# Tuning a minibinder against a *Serinibacter arcticus* methyltransferase

The target was a methyltransferase from *Serinibacter arcticus*, or possibly one domain of it.

Target sequence: MHPADRLLVETWATQTQGPVLDAGCGPGHWTHHLTSHGLNAYGIDLTPDFIDHARSTFSRAHFDIADIDHIPHPDDTFALVLSWYSTIHHTPDTIHRPLIEFARVLAPGGVLILGHFAGTSVQAFDHAVTPANQWPTTELAAVAEQAGLTVIETHQRTAPGHRPHGAIVARLDDHEAPVPAQ

Starting binder: SERLEKEILYLLDMIKDEPDDEGKEEYFKSLKFIIENEKDKKEKKELLEEYNKAKKAFEEAQRRRQ

This is the structural model for those sequences.
């Protein structure tokens, strides 16, 4: 974990009261990191072998095989959702799906932390064996707002020899929605 | 499986950008364990080759910093 990313995630996560979700947890390292700070952490990933490893290695966290487009948890459940490079294969046509689910499972006042490949345009690029997508952080933040979140902060990092990095912190407001006219 | 292969190769590439040597070592340990349990011998061989290439590069870089 980059020290700046660790600090970002820890700063927000340690201010939450309630369960936390690592959406797209892979082998479970971020989920475990959250439990090492005393948080009630859940991890989900589509890759069964990653979840099998996570369960056997990191027994203090809860792990399930699941799709971040259809999270198997109730509305208003998590104080924090972490999505760390787990939406990189979603296209501009499909990226709303996980963002709507993140907003759904967040409790009012809960926070999404989203890490992504930054760039100057929304564009696919070759990454390992499967294309990934880069986004201007402001444009991905706008999609998060369309899903019902309020963007609080954005971060970008560039370094020689590394792909540009972006992070978005967004809150599900705890204000009631306007009551429809009777 | 094709999904497992893609996800392992993705993580091996992402490890190159991890600045924390302890973090890299934890990922390498997890990935080796997962690859060693792969039942498809062809896929296992291909994944071990990519794993070993990435691990060797990490160990060489680590030695140069000492």
């Amino acid at each position: 974990m980059h020290p700046a990313d660790r600090l970002l995630v820890e700063t927000w996560a340690t201010q939450t009261q309630g369960p936390v979700l690592d959406a797209g947890c892979g082998p479970g390292h971020w989920t475990h990191h959250l439990t090492s700070h005393g948080l009630n952490a859940y991890g989900i990933d589509l890759t069964p072998d990653f979840i099998d490893h996570a369960r056997s290695t990191f027994s203090r966290a809860h792990f399930d095989i699941a799709d971040i487009d259809h999270i198997p948890h109730p509305d208003d459940t998590f104080a924090l959702v972490l999505s760390w490079y787990s939406t990189i294969h979603h296209t501009p046509d499909t990226i709303h799906r996980p963002l709507i689910e993140f907003a759904r499972v967040l409790a009012p006042g809960g926070v999404l932390i989203l890490g992504h490949f930054a760039g100057t345009s929304v564009q696919a690029f070759d990454h390992a064996v499967t294309p990934a997508n880069q986004w201007p952080t402001t444009e991905l933040a706008a999609v998060a707002e369309q899903a019902g979140l309020t963007v609080i902060e954005t971060h970008q990092r560039t370094a020689p020899g590394h792909r540009p990095h972006g992070a978005i912190v967004a809150r599900l407001d705890d204000h009631e929605a306007p009551v429809p006219a009777q | 499986s094709e999904r497992l292969e893609k996800e392992i190769l993705y993580l091996l590439d992402m490890i190159k950008d991890e600045p924390d040597d302890e973090g890299k070592e934890e990922y390498f340990k997890s990935l080796k364990f997962i690859i060693e349990n792969e039942k498809d011998k062809k896929e296992k061989k291909e994944l071990l080759e990519e794993y070993n290439k990435a691990k060797k590069a990490f160990e060489e870089a680590q030695r140069r910093r000492q």

Every structure and every change in binding described here was predicted by computation rather than measured.

## The loop after helix 2

The first mutation, E38M, was predicted to make the starting design a better binder. The binder's E38 had sat close to the target's D49, putting two negative charges together. Methionine made no lasting contact with the target, so the gain probably came from removing that repulsion. This variant became the incumbent, the best design so far and the base for further mutation.

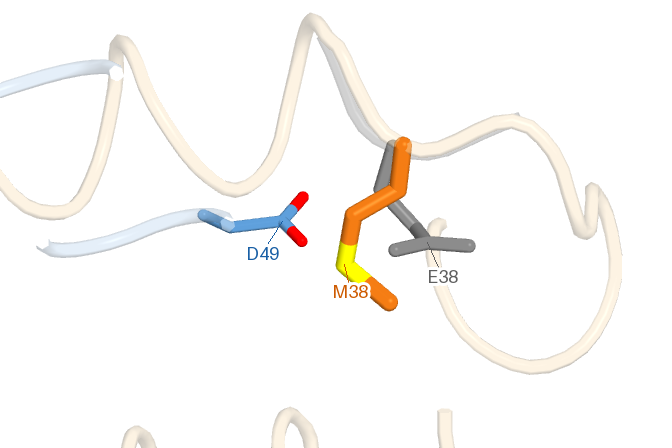
E38M beside the target's D49, with the old side chain in gray, the new one in orange and the target residue in blue. These views use one predicted model apiece and draw its polar contacts as dashes; the description keeps to bonds found in a majority of the models.

## Along the two helices

D17E, at the end of helix 1, rendered the binder neither more nor less potent in the prediction. In the incumbent, D17 formed a salt bridge with the target's R163. The longer glutamate instead hydrogen-bonded to the target's H162 and the backbone of R163, and rested against both residues. The trade appeared to be even, and D17 stayed.

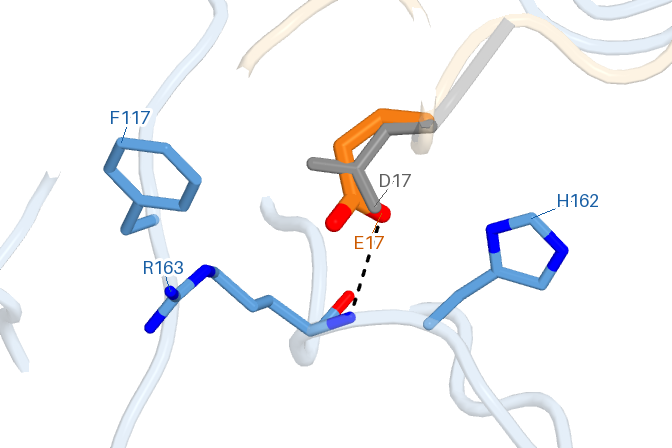
D17E with the target's F117, H162 and R163.

The binder with E7Y was expected to bind far less avidly than the incumbent. E7, in helix 1, had lain against the target's T47 and F50, a reminder that a charged side chain can also supply packing. With tyrosine, the binder could not be placed reliably on the target. The ring may have been too bulky, but there were no trustworthy new contacts to confirm that.

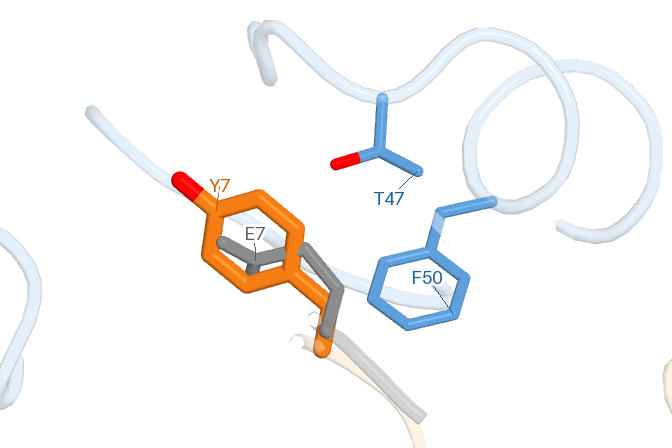
E7Y with the target's T47 and F50.

Against the incumbent, E26A was predicted to leave binding essentially unchanged. Glutamate at this helix 2 position only grazed the target's H29, and alanine did the same, suggesting that the acidic group contributed little. The mutation was not kept.

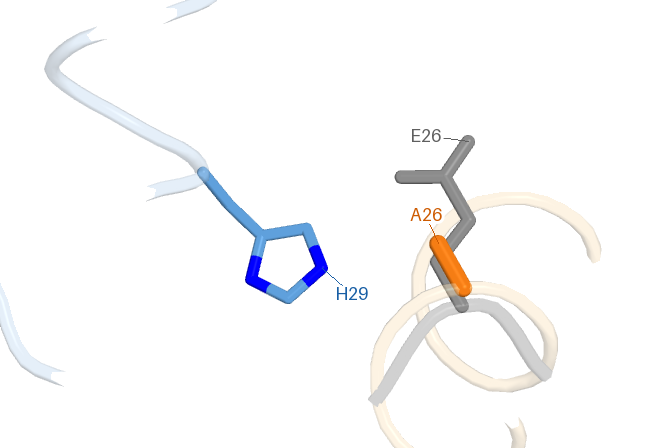
E26A with the target's H29.

L11I made no clear difference to the binder's computed potency. Leucine and isoleucine both nestled against the target's P27 and F50 from helix 1, and the variant added a hydrogen bond from the backbone of the binder's E26 to the target's H29. This hydrophobic patch seemed to accept either branching pattern in a side chain of the same size. The incumbent retained L11.

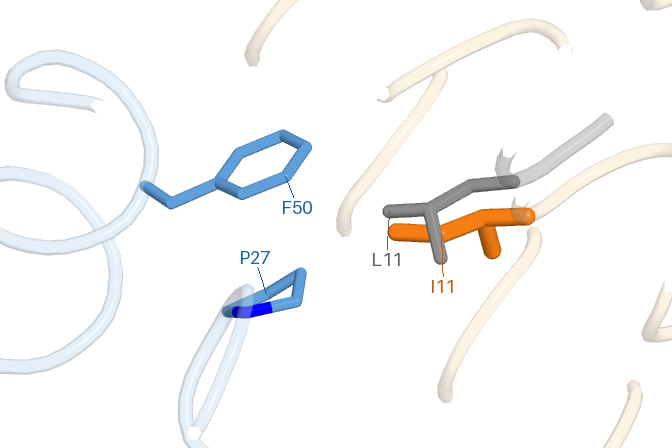
L11I with the target's P27 and F50.

With K16R, the binder was expected to hold the target about as avidly as the incumbent did. Lysine and arginine alike only brushed the target's H162 from late in helix 1. Exchanging positive side chains at the rim of the interface apparently mattered little, and K16 remained.

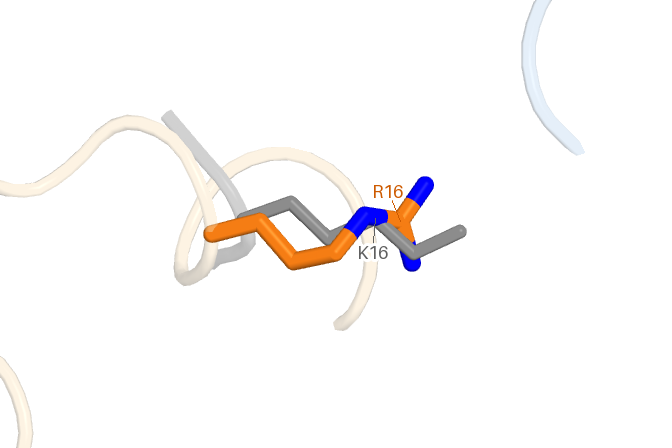
K16R, with no target residue near enough to be drawn.

D17W was predicted to make a far poorer binder than the incumbent. Tryptophan gave up aspartate's salt bridge with the target's R163 and leaned on the target's F117 and R163 instead. Elsewhere, the binder's Y10 and D20 gained contact with the target's H89 and M1, respectively. The extra packing seemingly could not make up for putting a bulky, uncharged ring where an acid had been.

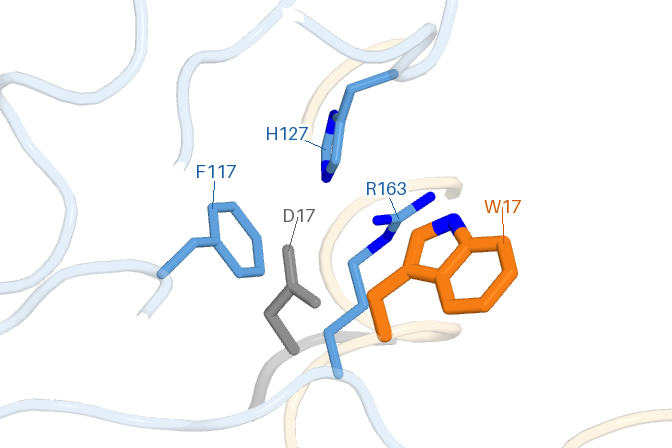
D17W with the target's F117, H127 and R163, the old binder overlaid on the new pose.

R3M lowered the binder's modelled potency. Near the start of helix 1, arginine had packed against the target's L46, whereas methionine only skimmed L46 and neighbouring T47. A more hydrophobic side chain might seem a natural partner for leucine, but arginine's reach probably counted for more.

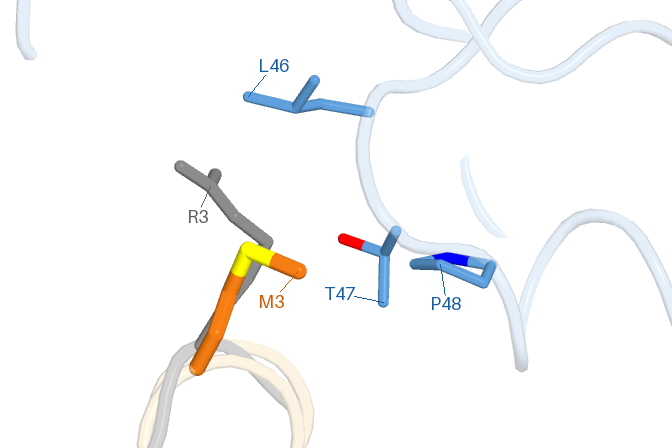
R3M with the target's L46, T47 and P48.

The D17S variant was expected to bind less avidly than the incumbent. Serine lost the salt bridge to the target's R163 and scarcely reached its H162. The binder's K6 gained packing on the target's T130, and the E26 backbone gained a hydrogen bond to the target's H29, without rescuing the result. With glutamate tolerated and both neutral replacements worse, position 17 appeared to prefer a negative charge.

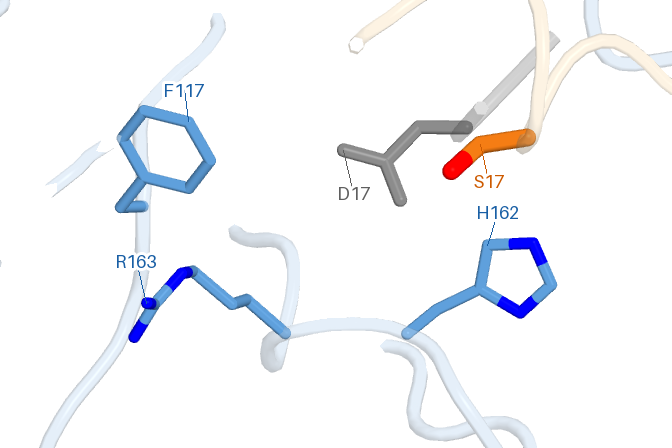
D17S with the target's F117, H162 and R163.

## Around the target's F50 and H53

Compared with the incumbent, S30Q was predicted to leave a much poorer binder. The small serine on helix 2 had hydrogen-bonded to the target's H29 and H53 while sitting snugly against H53. The glutamine variant yielded no dependable binding arrangement. Glutamine can also form hydrogen bonds, so its extra length was the likelier problem.

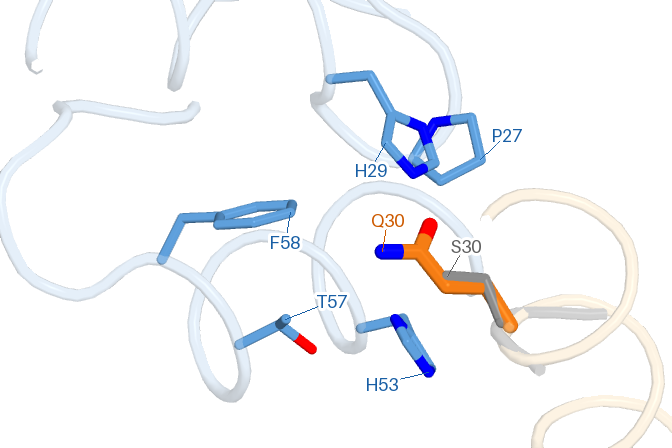
S30Q with nearby target residues, including P27, H29 and H53.

L4D rendered the binder less potent in the prediction. Leucine, early in helix 1, had rested on the target's D49 and F50, but aspartate hardly met F50, and the binder shifted. Its R3 gained a salt bridge with the target's D45 and contact with F50, and its K6 hydrogen-bonded to the target's H89. Meanwhile, the binder's K6 and L9 came off the target's V129, and its I8 came off F50. Losing a hydrophobic side chain while placing an acid near D49 plausibly drove the shift.

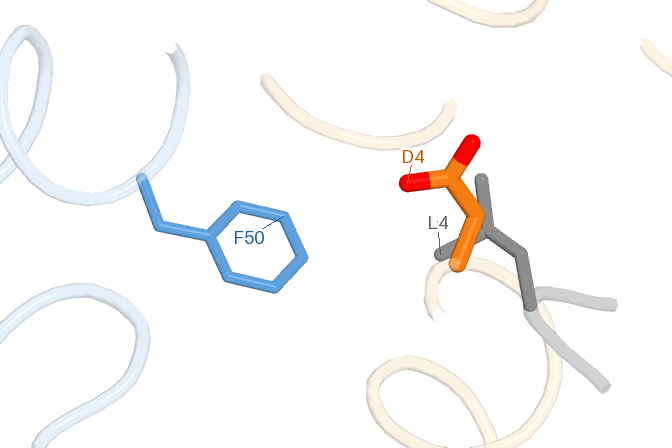
L4D with the target's F50, the old binder overlaid on the new pose.

The binder carrying I34A was expected to bind far less avidly than the incumbent. From helix 2, isoleucine had spanned the target's P27, F50 and H53, while alanine kept only a glancing contact with F50. The binder's S30 picked up contact with P27, but that was apparently no substitute for the missing hydrophobic bulk.

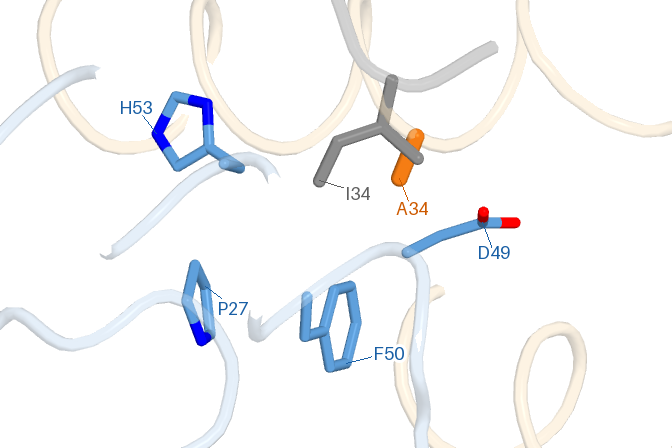
I34A with the target's P27, D49, F50 and H53.

I34T was also predicted to give a far poorer binder than the incumbent. Threonine branches like isoleucine but is smaller and carries a hydroxyl. No reliable complex emerged, so its contacts were unknown. Together with the alanine result, this suggested that the target's P27, F50 and H53 needed a substantial nonpolar partner.

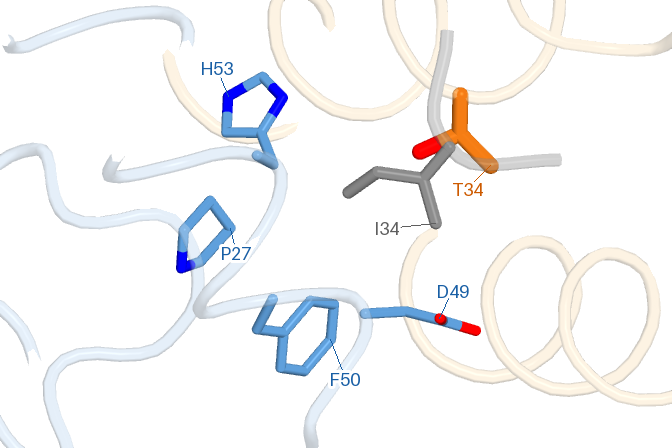
I34T with the target's P27, D49, F50 and H53.

## The loop facing the target's N-terminus

E18D raised the binder's computed potency. In the loop after helix 1, glutamate had packed against the target's M1 and hydrogen-bonded to its backbone. Aspartate kept both interactions and added a hydrogen bond to the backbone of the target's H2. The binder's R3 and L4 also gained contact with the target's T47, and its D17 with the target's H162. The shorter side chain may have positioned the same acidic group better along the target's backbone. This variant, carrying E38M and E18D, became the incumbent.

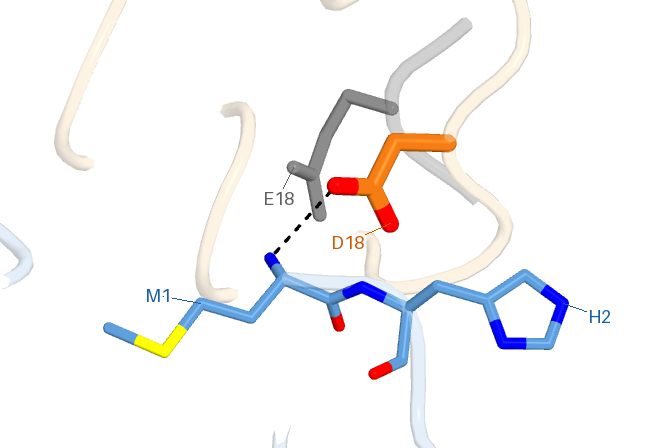
E18D with the target's M1 and H2.

## The middle of helix 1

With L9N, the binder was expected to bind much less avidly than the new incumbent. Leucine had lain against the target's V129, and asparagine touched both A128 and V129, though a polar amide was probably a poor match for those nonpolar side chains. Farther away, the binder's R3 lost the target's T47, and its D18 lost both the hydrogen bond and the packing with the target's M1.

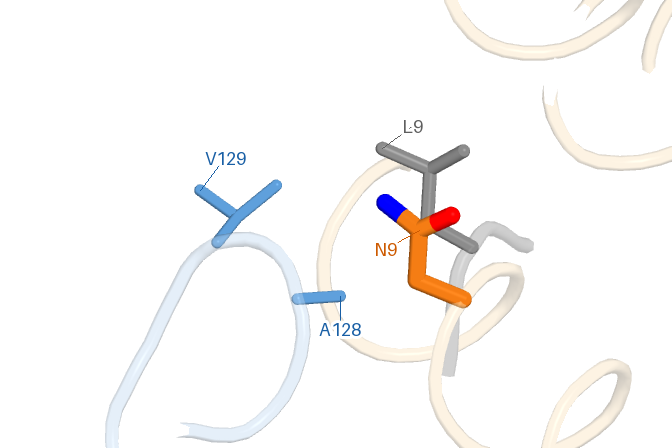
L9N with the target's A128 and V129.

Against the incumbent, I8M was predicted to produce a far poorer binder. Isoleucine had pressed against the target's F50, which methionine only grazed. The binder's Y27 gained contact with the target's P27, while its E26 lost the backbone hydrogen bond to the target's H29. Both side chains are hydrophobic, so the compact, branched shape of isoleucine probably mattered.

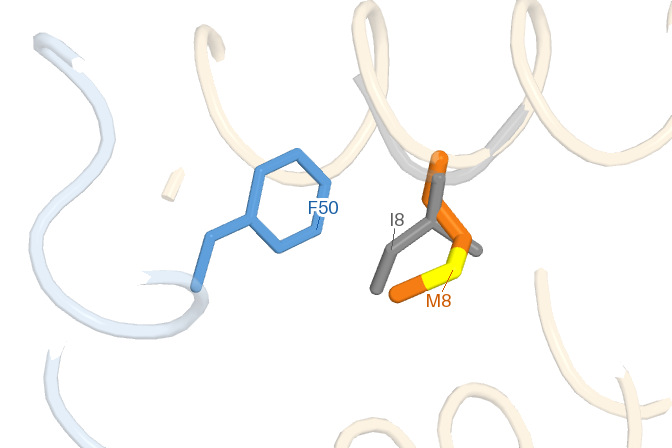
I8M with the target's F50.

Y10L left the binder's modelled potency about where it was. Tyrosine had hydrogen-bonded to the backbone of the target's Y85 and packed against its I88 and H127, whereas leucine kept only H127. The contacts did not explain why those losses cost so little. The incumbent kept Y10.

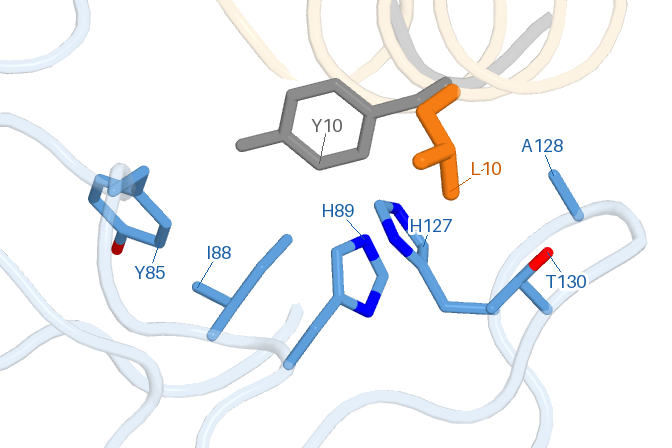
Y10L with nearby target residues, including Y85, I88 and H127.

## The whole interface

The best design carried E18D and E38M. It was predicted to bind far better than the starting design, and its interface was modelled with confidence.

Final binder: SERLEKEILYLLDMIKDDPDDEGKEEYFKSLKFIIENMKDKKEKKELLEEYNKAKKAFEEAQRRRQ

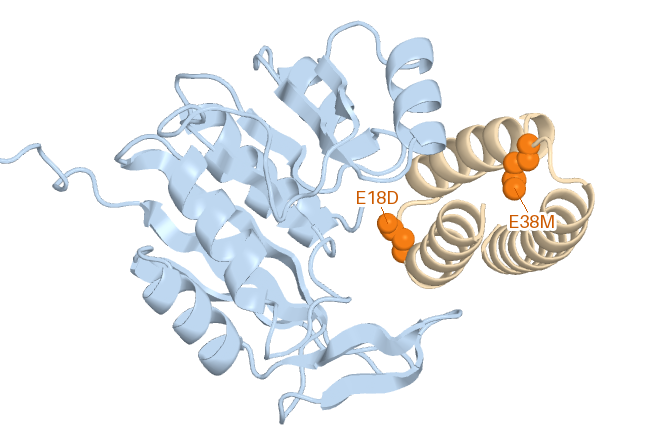
The final complex, with the target in pale blue, the binder in pale orange and the side chains changed by E18D and E38M as orange spheres.

The predictions favored a binder that covered the target's P27, F50 and H53 with well-fitted hydrophobic side chains: leucine at binder position 4, isoleucine at 8 and 34, and either at 11. They also favored leucine at 9 against the target's V129, and the packing supplied by the binder's R3 and E7.

Among the binder's polar contacts, they favored a small serine at 30 between the target's H29 and H53, an acid at 17 near the target's H162 and R163, and aspartate at 18 against the target's N-terminal backbone. Binder positions 10, 16 and 26 each tolerated the one replacement tried.

The predictions argued against negative charge at binder positions 4 and 38, near the target's D49, and against much bulkier side chains at 7, 17 and 30. They also disfavored methionine at 3 and 8, and small or polar replacements for the hydrophobic residues at 4, 9 and 34.